# Redesigning an antibody Fv against a DUF4351 protein

The target is a DUF4351 domain-containing protein from Pseudomonadaceae.

Target sequence: MAYISIIERQGIEQGIDQGRISTLQSTLQKLLQLKFGESAAEYEQRLLQAEEVDLTLWTERVLFAETIEAVFAGKA

Starting Fv, numbered sequentially along each chain: VH: QVQLQQSGTELVMPGASVKMSCKASGYTSTNFYFHWVKQRPGQGLEWIGSIYHKNGKTSHNEKFKGKATLTVDESSSTAYMQLSSLTSEDSAVYFCSRSDKEEQVMDYWGQGTSVTVSS VL: DIVLTQSPAILSVSPGERVSFSCRASQNGLGMLHWYQQRTNESPRLIIKYDDILESGIPSRFSGSGSGTDFTLSINSVESEDIADYYCQQDVKKPYTFGGGTKLELK

Every structure and binding outcome here is computed rather than measured.

## Design 1

Next to the parent, the heavy-chain Q104H + light-chain Y50K variant is predicted to bind far worse. Y50 lies against target A73 and G74, while Q104 grazes target A70. Lysine may be a poor substitute for a flat ring over such small residues, but the variant has no reliable pose to check.

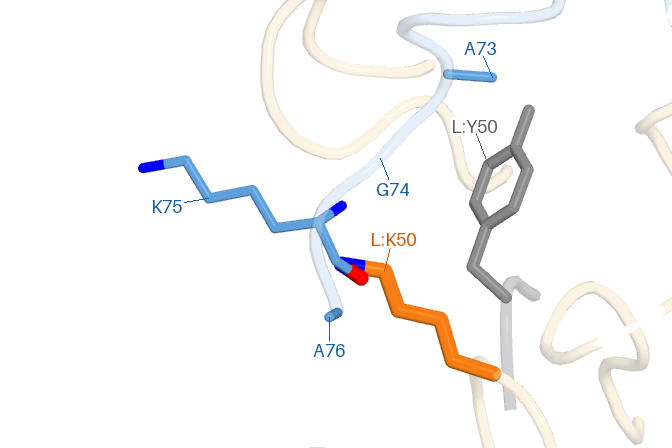
Light-chain Y50K near target A73, G74 and K75, with the old side chain gray, the new one orange and target residues blue. These views use one predicted model apiece and draw its polar contacts as dashes; the description keeps to bonds found in a majority of the models.

## Design 2

The modelled complex with light-chain L30I + G31A + D91L is much weaker than the parent's. L30 nestles against target L57, E60, R61 and F64, with a backbone hydrogen bond to R61. G31 hardly reaches the target, and D91 makes no steady contact. Reshaping the loop may spoil that fit, though the new binding geometry is uncertain.

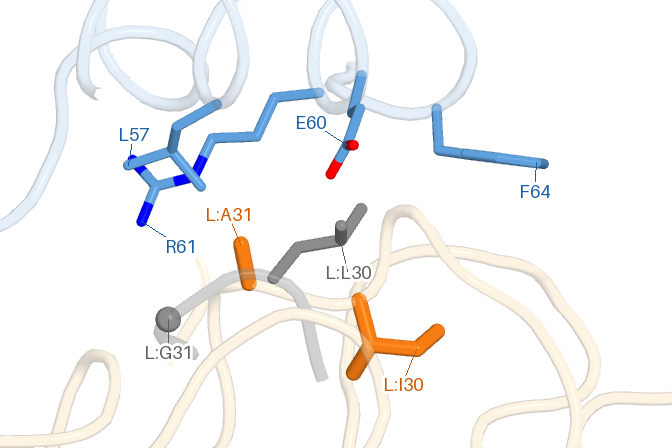
Light-chain L30I + G31A beside target L57, E60, R61 and F64.

## Design 3

After light-chain G29V + L33F, the Fv is expected to bind tighter, and this becomes the parent. Neither position holds a steady target contact, before or after. Elsewhere, heavy-chain Q104 settles onto target A70 and A73, and heavy-chain E102 stops packing against target E69, although these like charges stay close. The larger side chains may help indirectly by adjusting the loops.

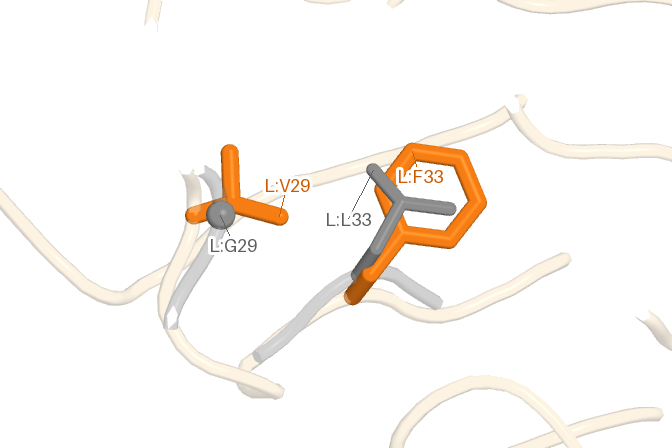
Light-chain G29V + L33F, with no target residue close enough to draw.

## Design 4

Where heavy-chain E102D + light-chain L30I + Y50W are made, predicted affinity drops sharply. Aspartate keeps the negative charge that sits near target E69, isoleucine moves the branch point of a closely fitted leucine, and tryptophan enlarges the ring that covers target A73 and G74. These replacements look conservative, yet together they leave no dependable pose.

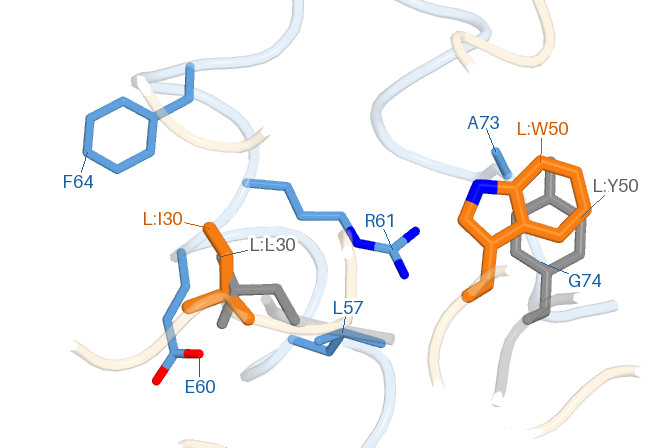
Light-chain L30I + Y50W with target L57, E60, R61, F64, A73 and G74.

## Design 5

Light-chain L30Y + Y50K + K94V amounts to a large predicted setback. Besides altering the leucine by target F64 and the ring by target A73, it removes the lysine that forms a salt bridge with target E66. The variant cannot be placed reliably, and any of these changes could be responsible.

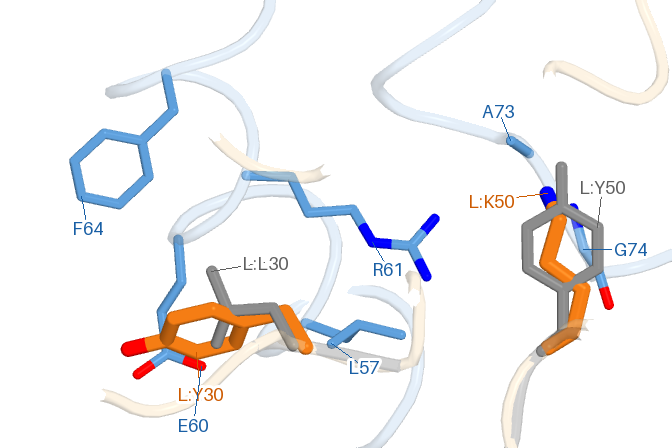
Light-chain L30Y + Y50K laid onto the parent's pose, with target L57, R61, F64, A73 and G74.

## Design 6

Compared with the parent, heavy-chain E103K + light-chain L30K + Y96F is computed to bind much worse. E103 only brushes target A73, and Y96 has no stable contact. That makes L30K the natural suspect, since it would bring a positive charge near target R61, but there is no trustworthy pose to confirm it.

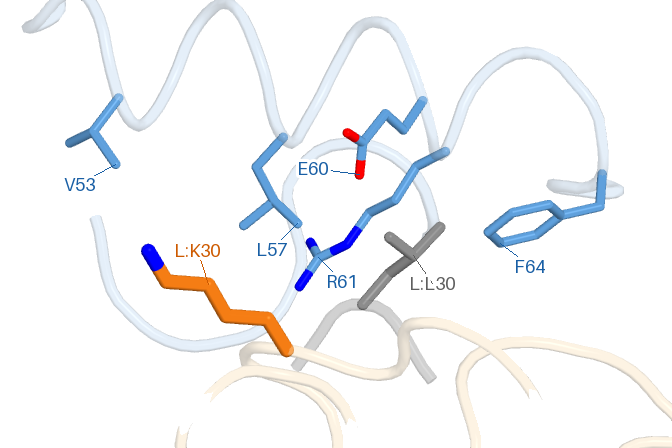
Light-chain L30K among target V53, L57, E60, R61 and F64.

## Design 7

The complex with heavy-chain Y33L + light-chain G31M + I53L is predicted to hold far less tightly than the parent's. The original residues merely skim target T67, R61 and G74, respectively, so contacts do not explain the loss, and no clear pose emerges. One possibility is that the loop needs glycine's small size or flexibility.

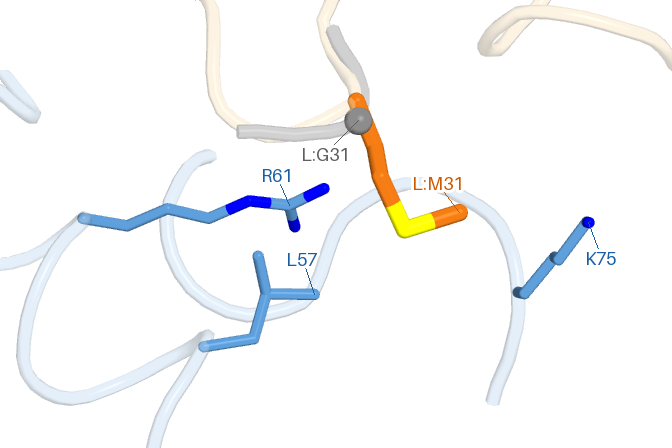
Light-chain G31M near target L57, R61 and K75.

## Design 8

After light-chain M32D + Y50H + K93I, expected binding is much looser. In the parent, M32 rests on target R61 and A73, Y50 on target A73 and G74, and K93 on target F64. Aspartate could in principle pair with the arginine, but it sacrifices methionine's nonpolar surface. The variant's placement is too uncertain to say which change matters.

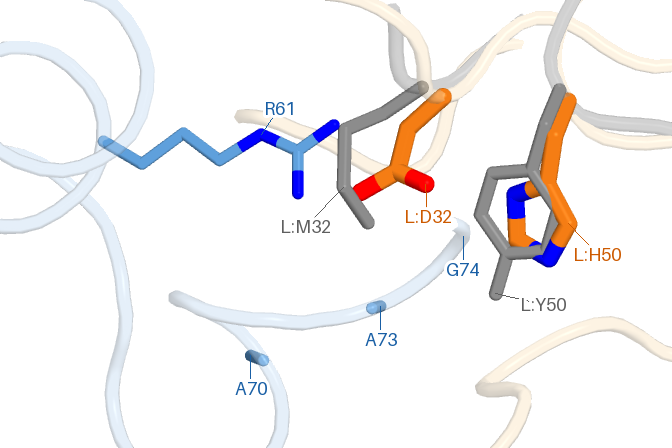
Light-chain M32D + Y50H superimposed on the parent's pose, with target R61, A70, A73 and G74.

## Design 9

With heavy-chain Q104R + light-chain L30D, computed affinity falls steeply. Arginine may be too bulky where Q104 meets target A70 and A73, and aspartate would put a negative charge near target E60 while giving up leucine's hydrophobic packing. Both ideas come from the parent, as the variant has no convincing pose.

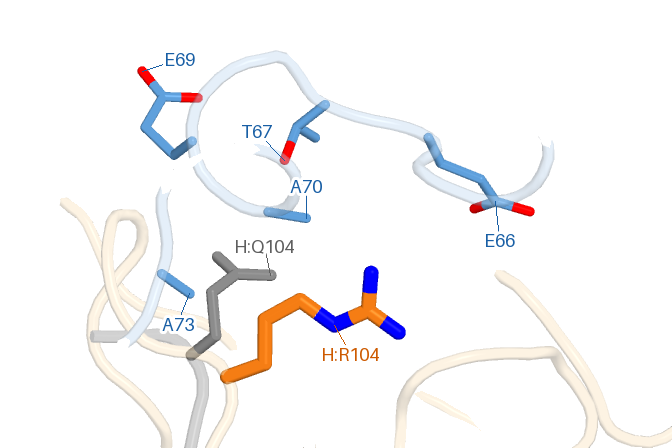
Heavy-chain Q104R laid onto the parent's pose, near target E69, A70 and A73.

## Design 10

The prediction for heavy-chain T58I + S59Y + light-chain I53T is an improvement, and all three carry forward. Y59 packs against target E66, where serine made no steady contact. Position 58 stays off the target, and position 53 trades a faint touch on target G74 for one on K75. Tyrosine's longer reach is a plausible explanation, although it is not tested alone.

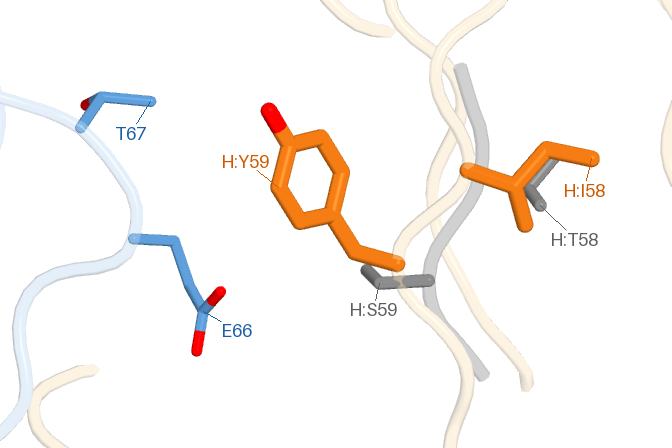
Heavy-chain T58I + S59Y with target E66 and T67.

## Design 11

Next to the new parent, heavy-chain E102S + light-chain Y50S is predicted to bind far worse. S50 contacts target K75 in place of A73 and G74, and heavy-chain Q104 loses its packing on target E69. S102 removes the like-charge pairing with that glutamate, but any relief seems to be outweighed by the lost packing.

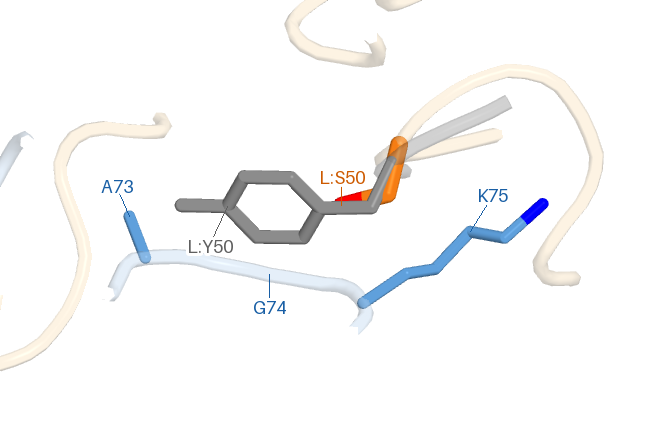
Light-chain Y50S beside target A73, G74 and K75.

## Design 12

The modelled complex with heavy-chain Q104G + light-chain G31A is much weaker than the parent's. Glycine gives up Q104's contacts with target E69, A70 and A73, while A31 stays marginal. The pose shifts: heavy-chain K101, E102 and E103 pick up target T67, A73 and A65, respectively, and light-chain K94 stops packing on target E66. The new contacts apparently fail to compensate.

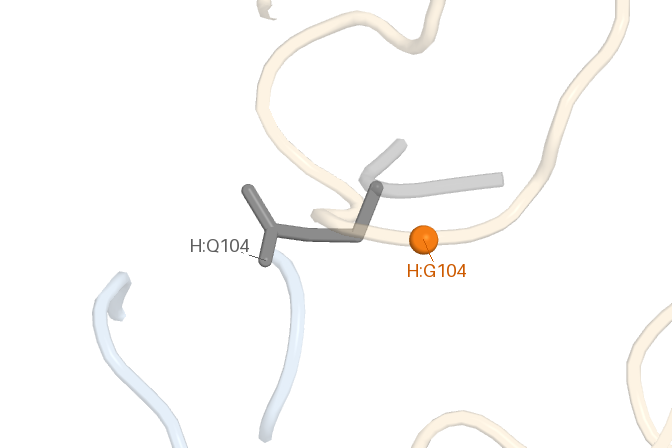
Heavy-chain Q104G, with the parent laid onto the new pose and no target residue near enough to draw.

## Design 13

After light-chain L30I + K93Q + Y96N, the Fv is expected to bind far more loosely. I30 keeps target E60 and R61, including the backbone hydrogen bond, but loses target L57 and F64. Q93 still lies on that phenylalanine, and N96 drops a faint contact with target E66. This suggests that leucine's shape matters for reaching the hydrophobic part of the helix.

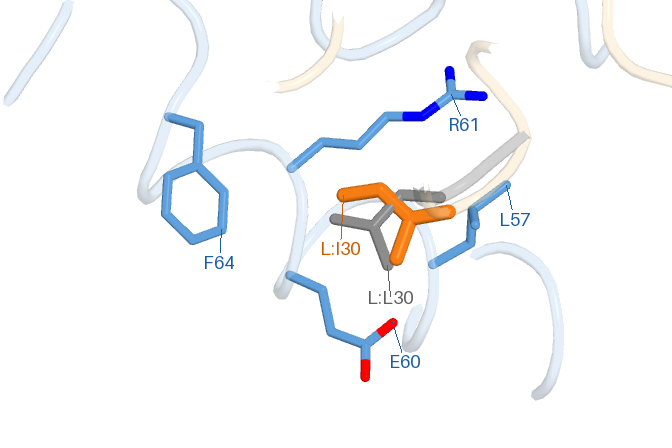
Light-chain L30I with target L57, E60, R61 and F64.

## Design 14

Where light-chain L30Y + D52E + Y96T are made, predicted affinity plunges. Y30 keeps the backbone hydrogen bond but no longer packs on target L57 or R61. E52 loses aspartate's salt bridge to target K75 despite having the same charge. T96 no longer grazes target E66, and light-chain K94 loses its packing and salt bridge there. New contacts from light-chain M32 to target A73 and light-chain V92 to target F64 seem insufficient to offset this.

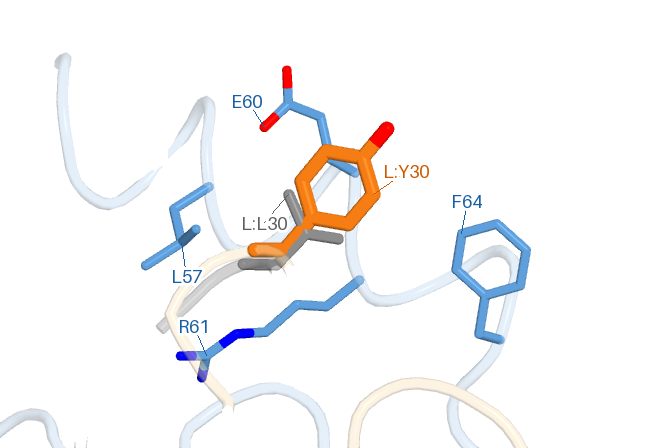
Light-chain L30Y with target L57, E60, R61 and F64.

## Design 15

Heavy-chain E102F + light-chain L30N comes out as a major computed setback. Phenylalanine removes the negative charge near target E69 but adds bulk, while polar asparagine probably suits target L57 and F64 less well than leucine. Without a reliable pose, both effects remain guesses.

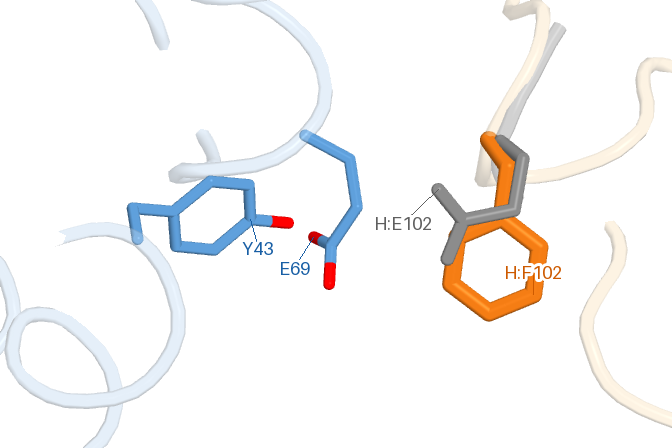
Heavy-chain E102F overlaid on the parent's pose, with target Y43 and E69.

## Design 16

Against the parent, heavy-chain T30N + light-chain D91N + V92I is predicted to bind better, and the replacements are kept. Valine only brushed target F64, whereas the larger I92 packs on target R61 and F64. Light-chain M32 also gains contact with target A73. Neither asparagine touches the target steadily, so the added packing is the simplest explanation, though indirect effects are possible.

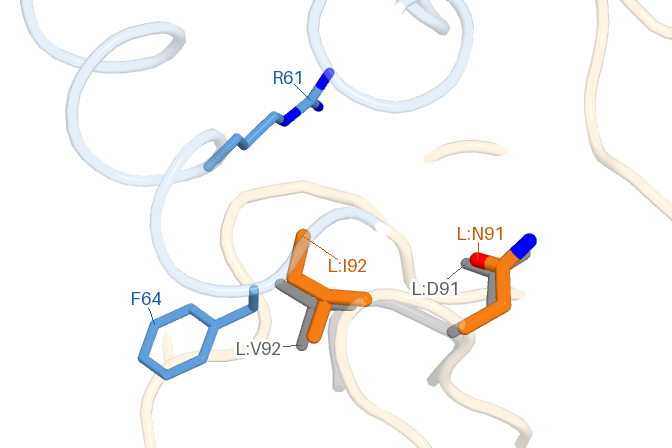
Light-chain D91N + V92I with target R61 and F64.

## The resulting Fv

Design 16 is the best overall, carrying heavy-chain T30N + T58I + S59Y and light-chain G29V + L33F + I53T + D91N + V92I. It is predicted to bind far better than the start, with moderate confidence in the modelled interface.

Final sequence: VH: QVQLQQSGTELVMPGASVKMSCKASGYTSNNFYFHWVKQRPGQGLEWIGSIYHKNGKIYHNEKFKGKATLTVDESSSTAYMQLSSLTSEDSAVYFCSRSDKEEQVMDYWGQGTSVTVSS VL: DIVLTQSPAILSVSPGERVSFSCRASQNVLGMFHWYQQRTNESPRLIIKYDDTLESGIPSRFSGSGSGTDFTLSINSVESEDIADYYCQQNIKKPYTFGGGTKLELK

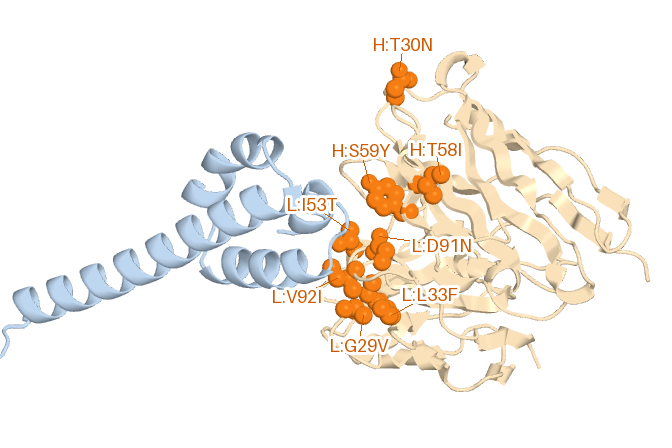
The whole final complex, with the target pale blue, the Fv pale orange and side chains that differ from the start as orange spheres.

## What this target wants

The predictions favor closely fitted nonpolar packing on target L57, R61 and F64. Light-chain L30 sits at the center, supported by light-chain M32, I92 and the long side chain of K93. Toward the target's C-terminus, they favor light-chain Y50's ring over target A73 and G74, the short acidic light-chain D52 opposite target K75, and neutral heavy-chain Q104 against target E69, A70 and A73.

The target's acidic residues are met by lysines and an aromatic ring. In the final model, heavy-chain Y59 and light-chain K94 pack on target E66, and heavy-chain K101 forms a salt bridge with target E69. Heavy-chain E102 remains a like charge nearby, and replacing it alone is untested.

The predictions argue against replacing light-chain L30, G31 or Y50, or heavy-chain Q104, even with similar residues. Every design that does so fares far worse, although always with other replacements that could share the blame. They favor keeping that core and enlarging side chains that fall just short of the target, as at heavy-chain 59 and light-chain 92.